The chemical problem at this site on 2-amino-4-hydroxy-6-hydroxymethyldihydropteridine pyrophosphokinase, from Marinifilaceae, is an exposed strand edge. Its backbone offers hydrogen bonds, while the side chains around it mix aliphatic, aromatic and charged groups. Every structure and binding outcome here is computed, not measured.

Target sequence: MAKVIFLIGGNLGDREQILKDSANYLEKDIGKVNQCSSIYETEPWGFEHELNFLNQVLAIETKLSPLEVLERTQSIEKIMGRIRKKNRYSERTIDIDILFYDSQIYHSDHLEIPHPRIQERMFALMPMNEILPDLVHPILNKTINELFNECQDKLEVKRFV

Starting 77-residue minibinder: SLREAIREVMESRLREYERRSERAGPGGPIPVTLESDRNGNVGLFLRPTPEQREEAFELIREFREVVRELREERARQ

In silico complex, binder last:
């Protein structure tokens, strides 16, 4: 069994329901959700009329390899994109990112684990710090809490009520 | 194919890496595998200890260089 850490996020449509549906798909297709952070809200970039991003971190146990996990997340994103296109009022995208796969490192043209530049993204660090403050980044050799405290990302991230 | 070339070159590089690491110390080589997704894309899977992080970076850099060089070679054809 491996522990995979996901960041799920979206900024269009019914964001809370989209996150809930994503978590349900991940549990069904990949493995049991052991930990789930609060939902966090960040402002979108630009002046487009978009809702703020909602982000949430999940910790899932799986028997799947990193590439199998990637394939399943891509399938889930496509399914959810297709459902929203069928309902033309909800043409939206869910983002499902693999942040960690145990303490292992994977590198290909299509996938990097740990996810690149986590240390620069408060929208990932804040939810991770809530549920996994002692997790050690295998490349940076720092805990999530240390990375959270060092992060210079000025983007405001707040817990979503 | 490009993917087969990447695998072949990297397998040779990893064998040489393993030889050098066994000679260098008691920790041995980083456990490394080459994995292919369903489309045949090749990736490097590493399980380094914290003490082996610089060594892991070197392997990743070498993988990137191999991919880059082989892509450029095929683009000229």
């Amino acid at each position: 069994m491996a522990k995979v850490i996901f960041l799920i996020g979206g900024n269009l449509g019914d964001r809370e329901q989209i996150l809930k549906d994503s978590a349900n798909y991940l549990e069904k297709d990949i493995g049991k959700v052991n930990q789930c952070s609060s939902i966090y809200e960040t402002e979108p970039w630009g002046f487009e009329h978009e809702l703020n991003f909602l982000n949430q971190v999940l910790a899932i146990e799986t028997k799947l390899s990193p590439l199998e996990v990637l394939e399943r997340t891509q399938s889930i994103e496509k399914i959810m994109g297709r459902i929203r296109k069928k309902n033309r009022y909800s043409e939206r995208t869910i983002d499902i990112d693999i942040l960690f796969y145990d303490s292992q490192i994977y590198h290909s043209d299509h996938l990097e684990i740990p996810h690149p530049r986590i240390q620069e993204r408060m929208f990932a660090l804040m939810p991770m710090n809530e549920i996994l403050p002692d997790l050690v980044h295998p490349i940076l050799n720092k805990t999530i809490n240390e990375l959270f405290n060092e992060c210079q990302d000025k983007l405001e991230v707040k817990r979503f009520v | 194919s490009l993917r087969e070339a990447i695998r072949e070159v990297m397998e040779s590089r990893l064998r040489e890496y393993e030889r050098r690491s066994e000679r260098a110390g008691p920790g041995g080589p980083i456990p490394v595998t080459l994995e292919s997704d369903r489309n045949g894309n090749v990736g490097l899977f590493l399980r380094p200890t914290p003490e082996q992080r610089e060594e892991a970076f070197e392997l990743i850099r070498e993988f990137r260089e191999v991919v880059r060089e082989l892509r450029e070679e095929r683009a000229r054809q």

The binder's second strand pairs with target I105 and H107, and its second helix reaches target H107, D109 and I139. Each mutant is built from and compared with the reference, the best design so far.

## Mutant 1: L46A

Binder L46, on the second strand, pairs its backbone with target I105 and packs against that side chain. With alanine, computed binding goes down. No reliable pose emerges, suggesting that a methyl group gives too little nonpolar contact to support the pairing.

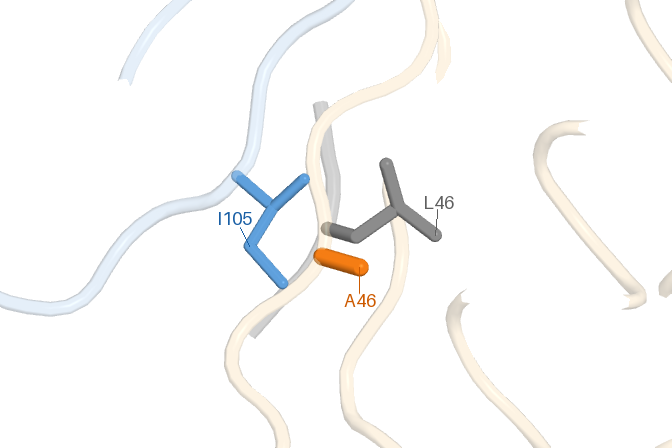
L46A beside target I105, with the old side chain gray, the new one orange and target residues blue. In every panel, a dashed line is a polar contact in that particular model; the discussion ignores those that don't recur across predictions.

## Mutant 2: L44I

Binder L44, on the same strand, makes a backbone hydrogen bond with target H107. Isoleucine leaves computed binding about level, and the reference stays. The bond survives and I44 packs on H107, while binder F45 loses target Q104, changes that may offset each other.

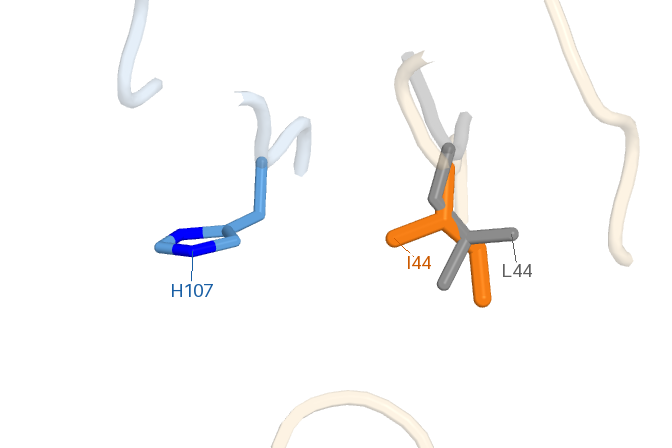
L44I beside target H107.

## Mutant 3: F45L/R71K

Binder F45, on the pairing strand, contacts target P66, Y101, Q104 and Y106; R71, on the second helix, forms a salt bridge with target D109. The calculation favors this mutant, which becomes the reference. L45 packs only on Y106, K71 keeps the bridge, and binder R53 loses its hydrogen bond to the target I139 backbone. These losses do not explain the gain, and neither substitution can take sole credit.

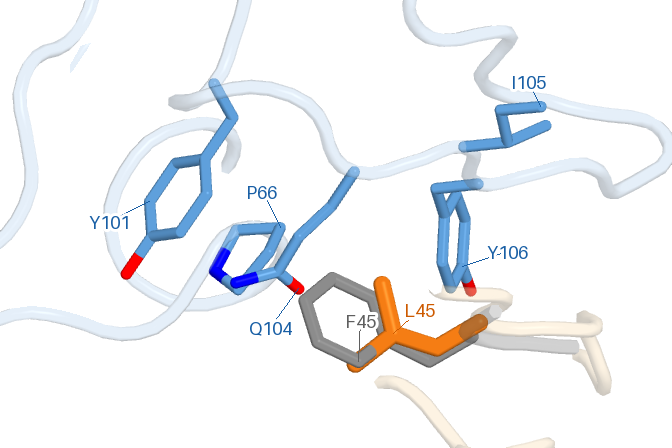
F45L with target P66, Y101, Q104, I105 and Y106.

## Mutant 4: F63S

Binder F63, on the second helix, rests against target H107 and S108. Computed binding drops with serine. S63 only grazes H107, and although binder E35 gains contact with target L67, that apparently cannot replace the ring's broad surface.

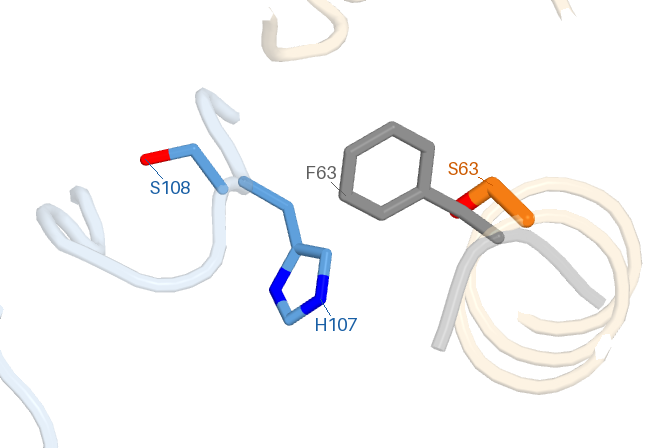
F63S beside target H107 and S108.

## Mutant 5: L44N/P48N

Binder L44 pairs with target H107, and P48, in the loop after the strand, packs on target I105. The calculation strongly disfavors the two asparagines and finds no dependable pose. Polar amides may suit these nonpolar positions poorly, though their effects cannot be separated.

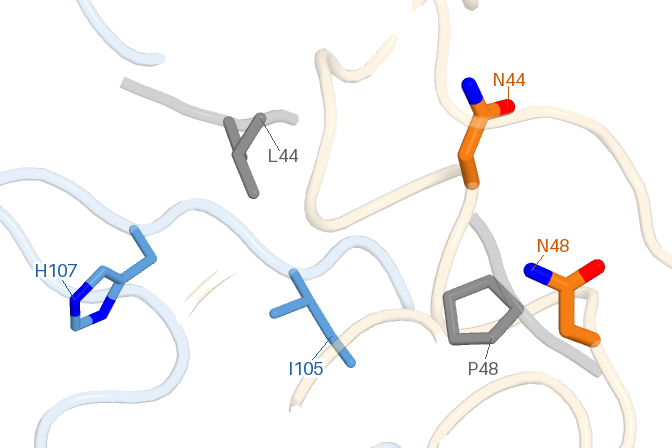
L44N/P48N laid onto the earlier design's pose, with target I105 and H107.

## Mutant 6: L46V

Binder L46 meets target I105 through both backbone and side chain. Valine sends computed binding down. The hydrogen bond remains but the packing disappears, as does contact between binder E35 and target Y106. Valine, like alanine, is probably too short.

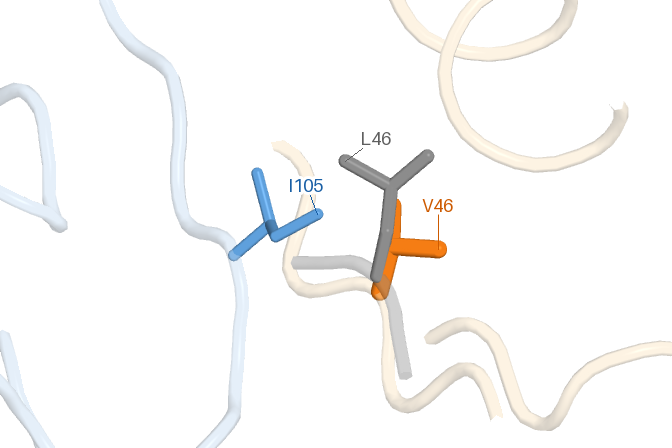
L46V beside target I105.

## Mutant 7: F63Y

The ring of binder F63 covers target H107 and S108. With tyrosine, computed binding goes up, and this mutant is the new reference. Y63 keeps both contacts, while binder E35 loses its packing on target Y106. The hydroxyl may suit this polar loop, but no new hydrogen bond appears to account for the gain.

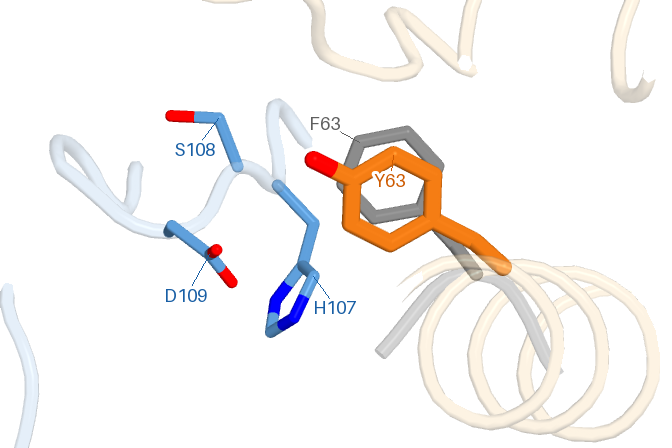
F63Y with target H107, S108 and D109.

## Mutant 8: L44I

Binder L44 still pairs with target H107, now in a design carrying F45L/R71K/F63Y. Here isoleucine drives computed binding sharply down. The backbone bond persists, and binder R64 even gains a salt bridge with target E112, so the contacts offer no explanation. The earlier tolerance seems to have depended on the surrounding sequence.

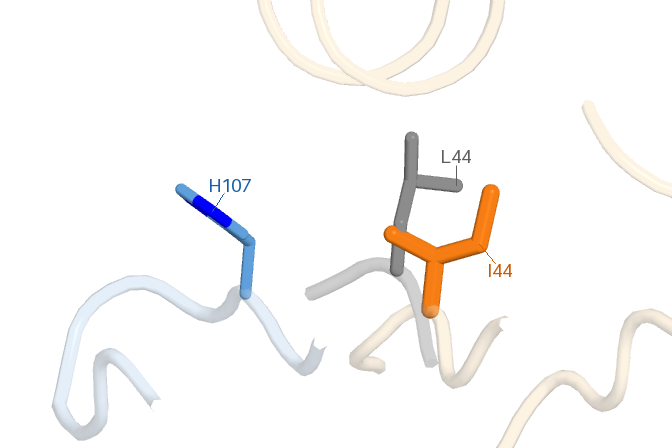
L44I next to target H107.

## Mutant 9: L44F

Phenylalanine replaces binder L44, the backbone partner of target H107. This is heavily disfavored by the calculation. No convincing pose forms, perhaps because a rigid ring fits poorly where the strands meet.

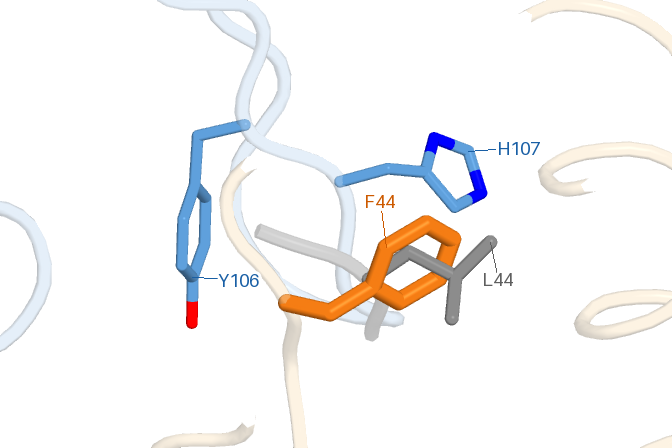
L44F with target Y106 and H107.

## Mutant 10: E35V

Binder E35, on the first strand, only brushes target L67 and Y106. Computed binding falls with valine. V35 packs on Y106 and binder R64 gains a salt bridge with target E112, leaving the decline unexplained: extra contact does not guarantee a better prediction.

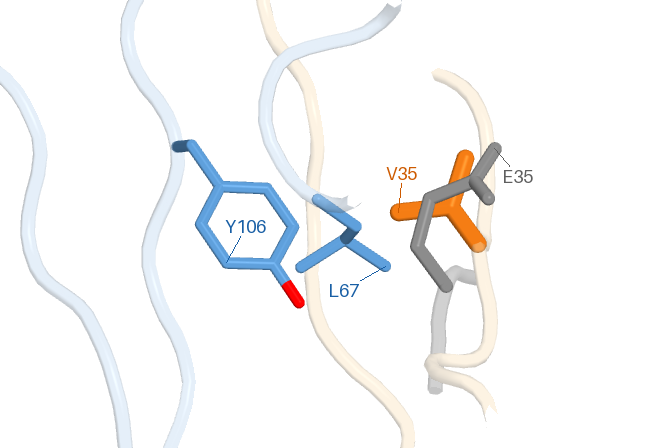
E35V with target L67 and Y106.

## Mutant 11: R38Y/N41L

Binder R38, in the loop between the strands, packs and forms a salt bridge with target E71; N41, on the second strand, lies against target H110. Computed binding goes far down, and no reliable pose remains. Losing charge and polarity beside these polar residues may be costly, but either substitution could be responsible.

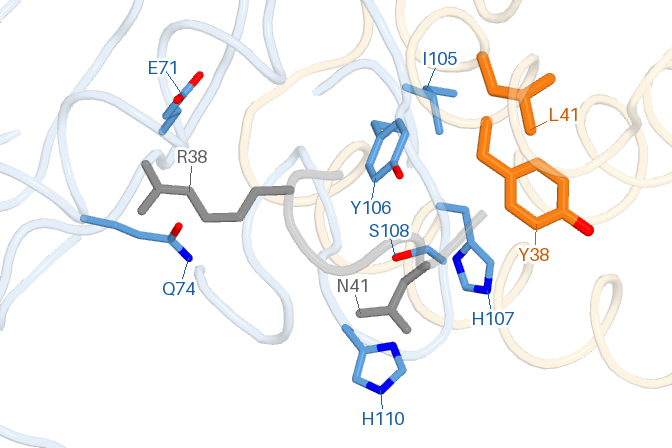
R38Y/N41L laid onto the earlier design's pose, with target residues including E71, Q74 and H110.

## Mutant 12: L45F/L46M

On the pairing strand, binder L45 contacts target Q104 and Y106, and L46 holds target I105. The calculation disfavors the pair. F45 adds contact with target P66, and M46 keeps both pairing and packing. Leucine's shape may fit better at one or both positions, though the contacts show no clear defect.

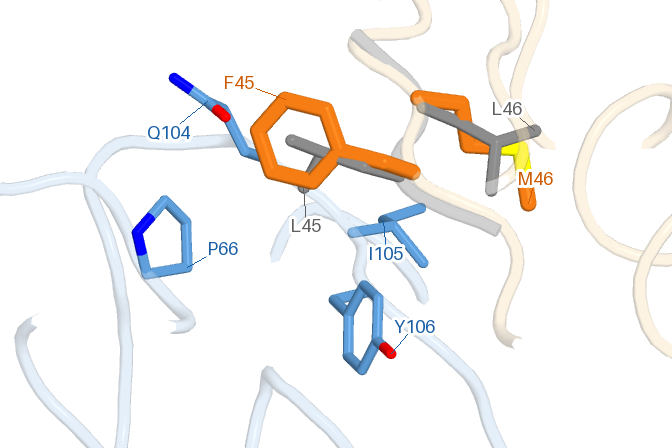
L45F/L46M with target P66, Q104, I105 and Y106.

## Mutant 13: L45M/P48R

Binder L45 lies against target Q104 and Y106, and P48 against target I105. Computed binding declines steeply. M45 adds target P66 and binder Y63 bonds to the target D109 backbone, but R48 finds no stable partner and binder R47 loses Q104. The loop may loosen without proline, although methionine could also contribute.

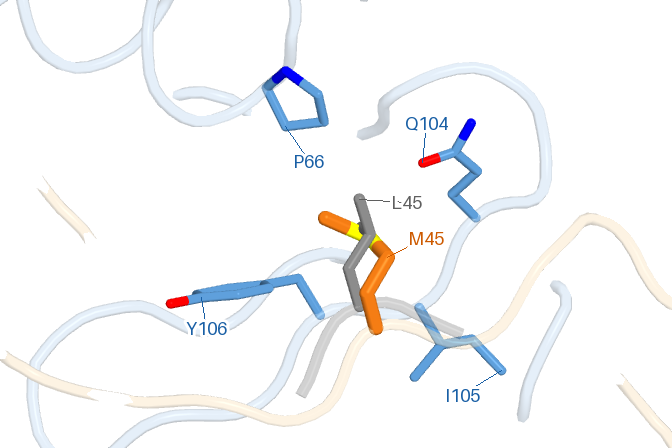
L45M with target P66, Q104, I105 and Y106.

## Mutant 14: L45S

This mutant changes only binder L45, which packs on target Q104 and Y106. Serine is disfavored by the calculation. Both S45 and binder R47 now hydrogen-bond to Q104, but these bonds apparently do not repay the lost nonpolar contact with Y106.

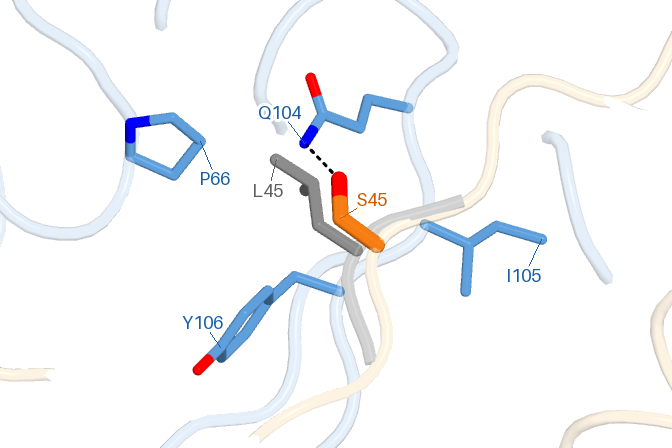
L45S with target P66, Q104, I105 and Y106.

## Mutant 15: R38M/Y63F

Binder R38 forms a salt bridge with target E71, and Y63 covers target H107 and S108. Computed binding is essentially unchanged, so the reference stands. M38 packs on target E71 and Q74, while F63 keeps only H107. The bridge seems dispensable here, though a gain from methionine could be masking the loss of tyrosine.

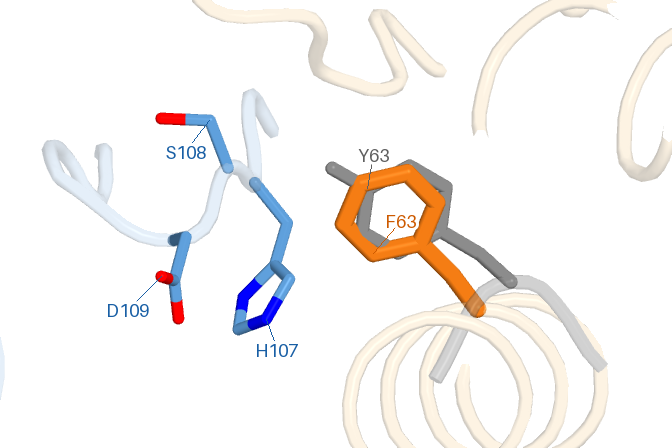
Y63F with target H107, S108 and D109.

## Mutant 16: L44S/R53Q

Binder L44 pairs with target H107, while R53, on the second helix, lightly touches target P138, I139 and N141. The calculation disfavors this mutant by a wide margin, yielding no trustworthy pose. Other results at position 44 make serine the likelier cause, but it is not tested alone.

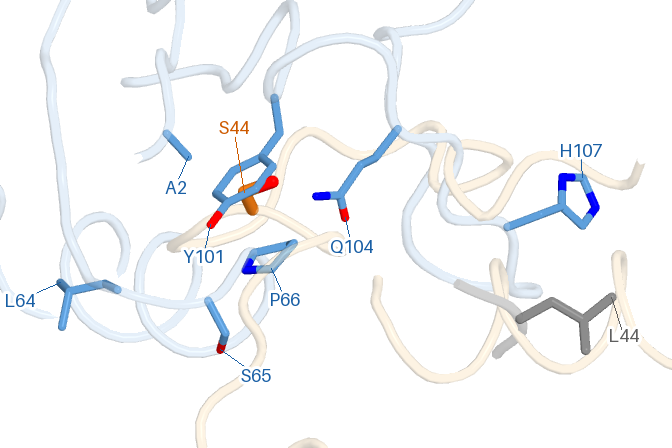
L44S laid onto the earlier design's pose, with target residues including P66, Q104 and H107.

## Mutant 17: I60L

Binder I60, on the second helix, packs against target H107. With leucine, computed binding plunges and no dependable pose is found. The two side chains are isomers, so the position of the branch probably matters, either against H107 or within the binder.

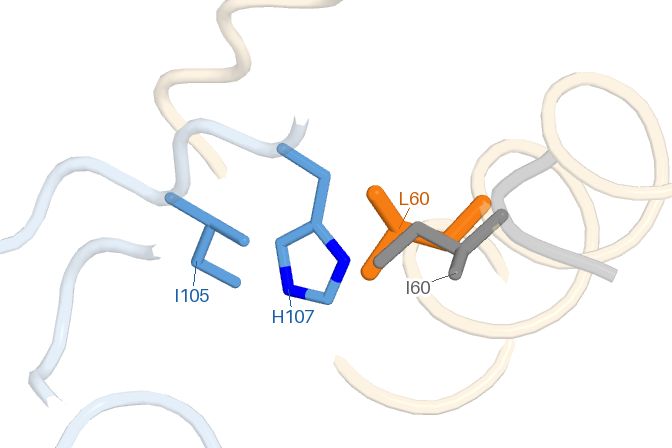
I60L with target I105 and H107.

## Mutant 18: V42P

Binder V42, early in the second strand, makes only glancing contact with target Y106 and S108. Proline raises computed binding and is carried into the reference. P42 remains just as peripheral, but binder E35 gains a hydrogen bond involving backbone with Y106, and binder Y63 bonds to the target D109 backbone. Proline's restricted geometry may help position the strand and its neighbors.

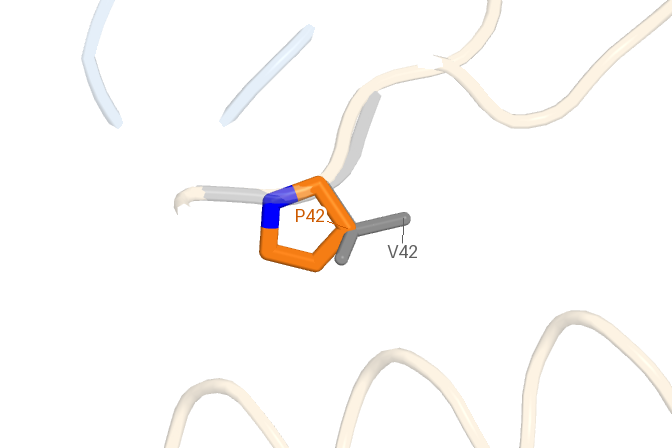
V42P, with no target residue close enough to be drawn.

## Mutant 19: S36A/L44I

Binder S36, on the first strand, skims target L67, and L44 pairs with target H107. Computed binding goes down greatly, with no reliable pose. Isoleucine's cost in mutant 8 makes it a plausible cause, though alanine's share is unknown.

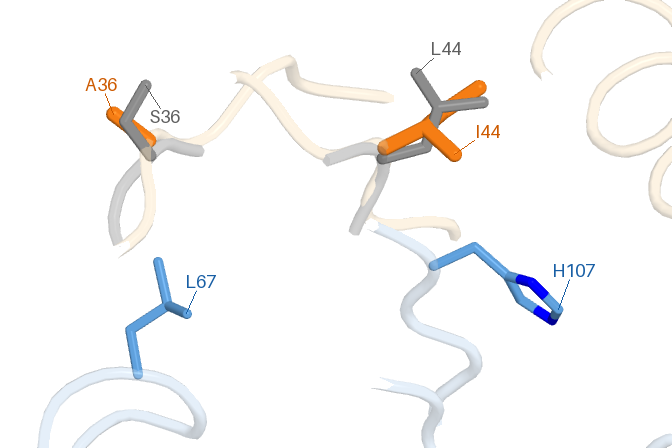
S36A/L44I with target L67 and H107.

## The final design

The best design is mutant 18, carrying V42P/F45L/F63Y/R71K. The calculation favors it far above the start and predicts its interface with confidence.

Final sequence: SLREAIREVMESRLREYERRSERAGPGGPIPVTLESDRNGNPGLLLRPTPEQREEAFELIREYREVVRELKEERARQ

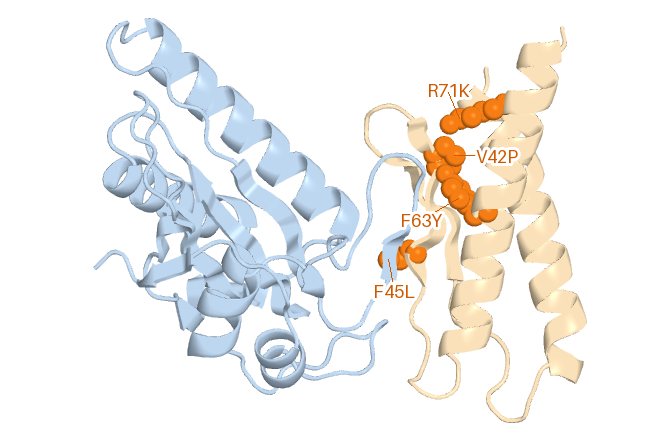
The final complex, with the target pale blue, the binder pale orange and side chains that differ from the start shown as orange spheres.

The predictions favor a binder strand paired with target I105 and H107 and supported by closely fitting nonpolar side chains. Leucine is preferred at binder 44 and 46, and at 45 against target Y106, although its advantage over phenylalanine there is never isolated. Proline is favored at 42, probably for backbone shape, and proline at 48 packs on I105.

On the binder's helix, the predictions favor isoleucine at 60 and an aromatic ring at 63, preferably tyrosine, around target H107. The final model also has binder R64 bonded to H107, F57 on target I139 and K71 paired with target D109, though their individual contributions are untested.

The calculation argues against shortening binder 46, placing serine at 45 or 63, replacing L44, or making even the conservative I60L substitution. Extra contacts alone are a poor guide, and a substitution tolerated in one reference needs checking again in the next.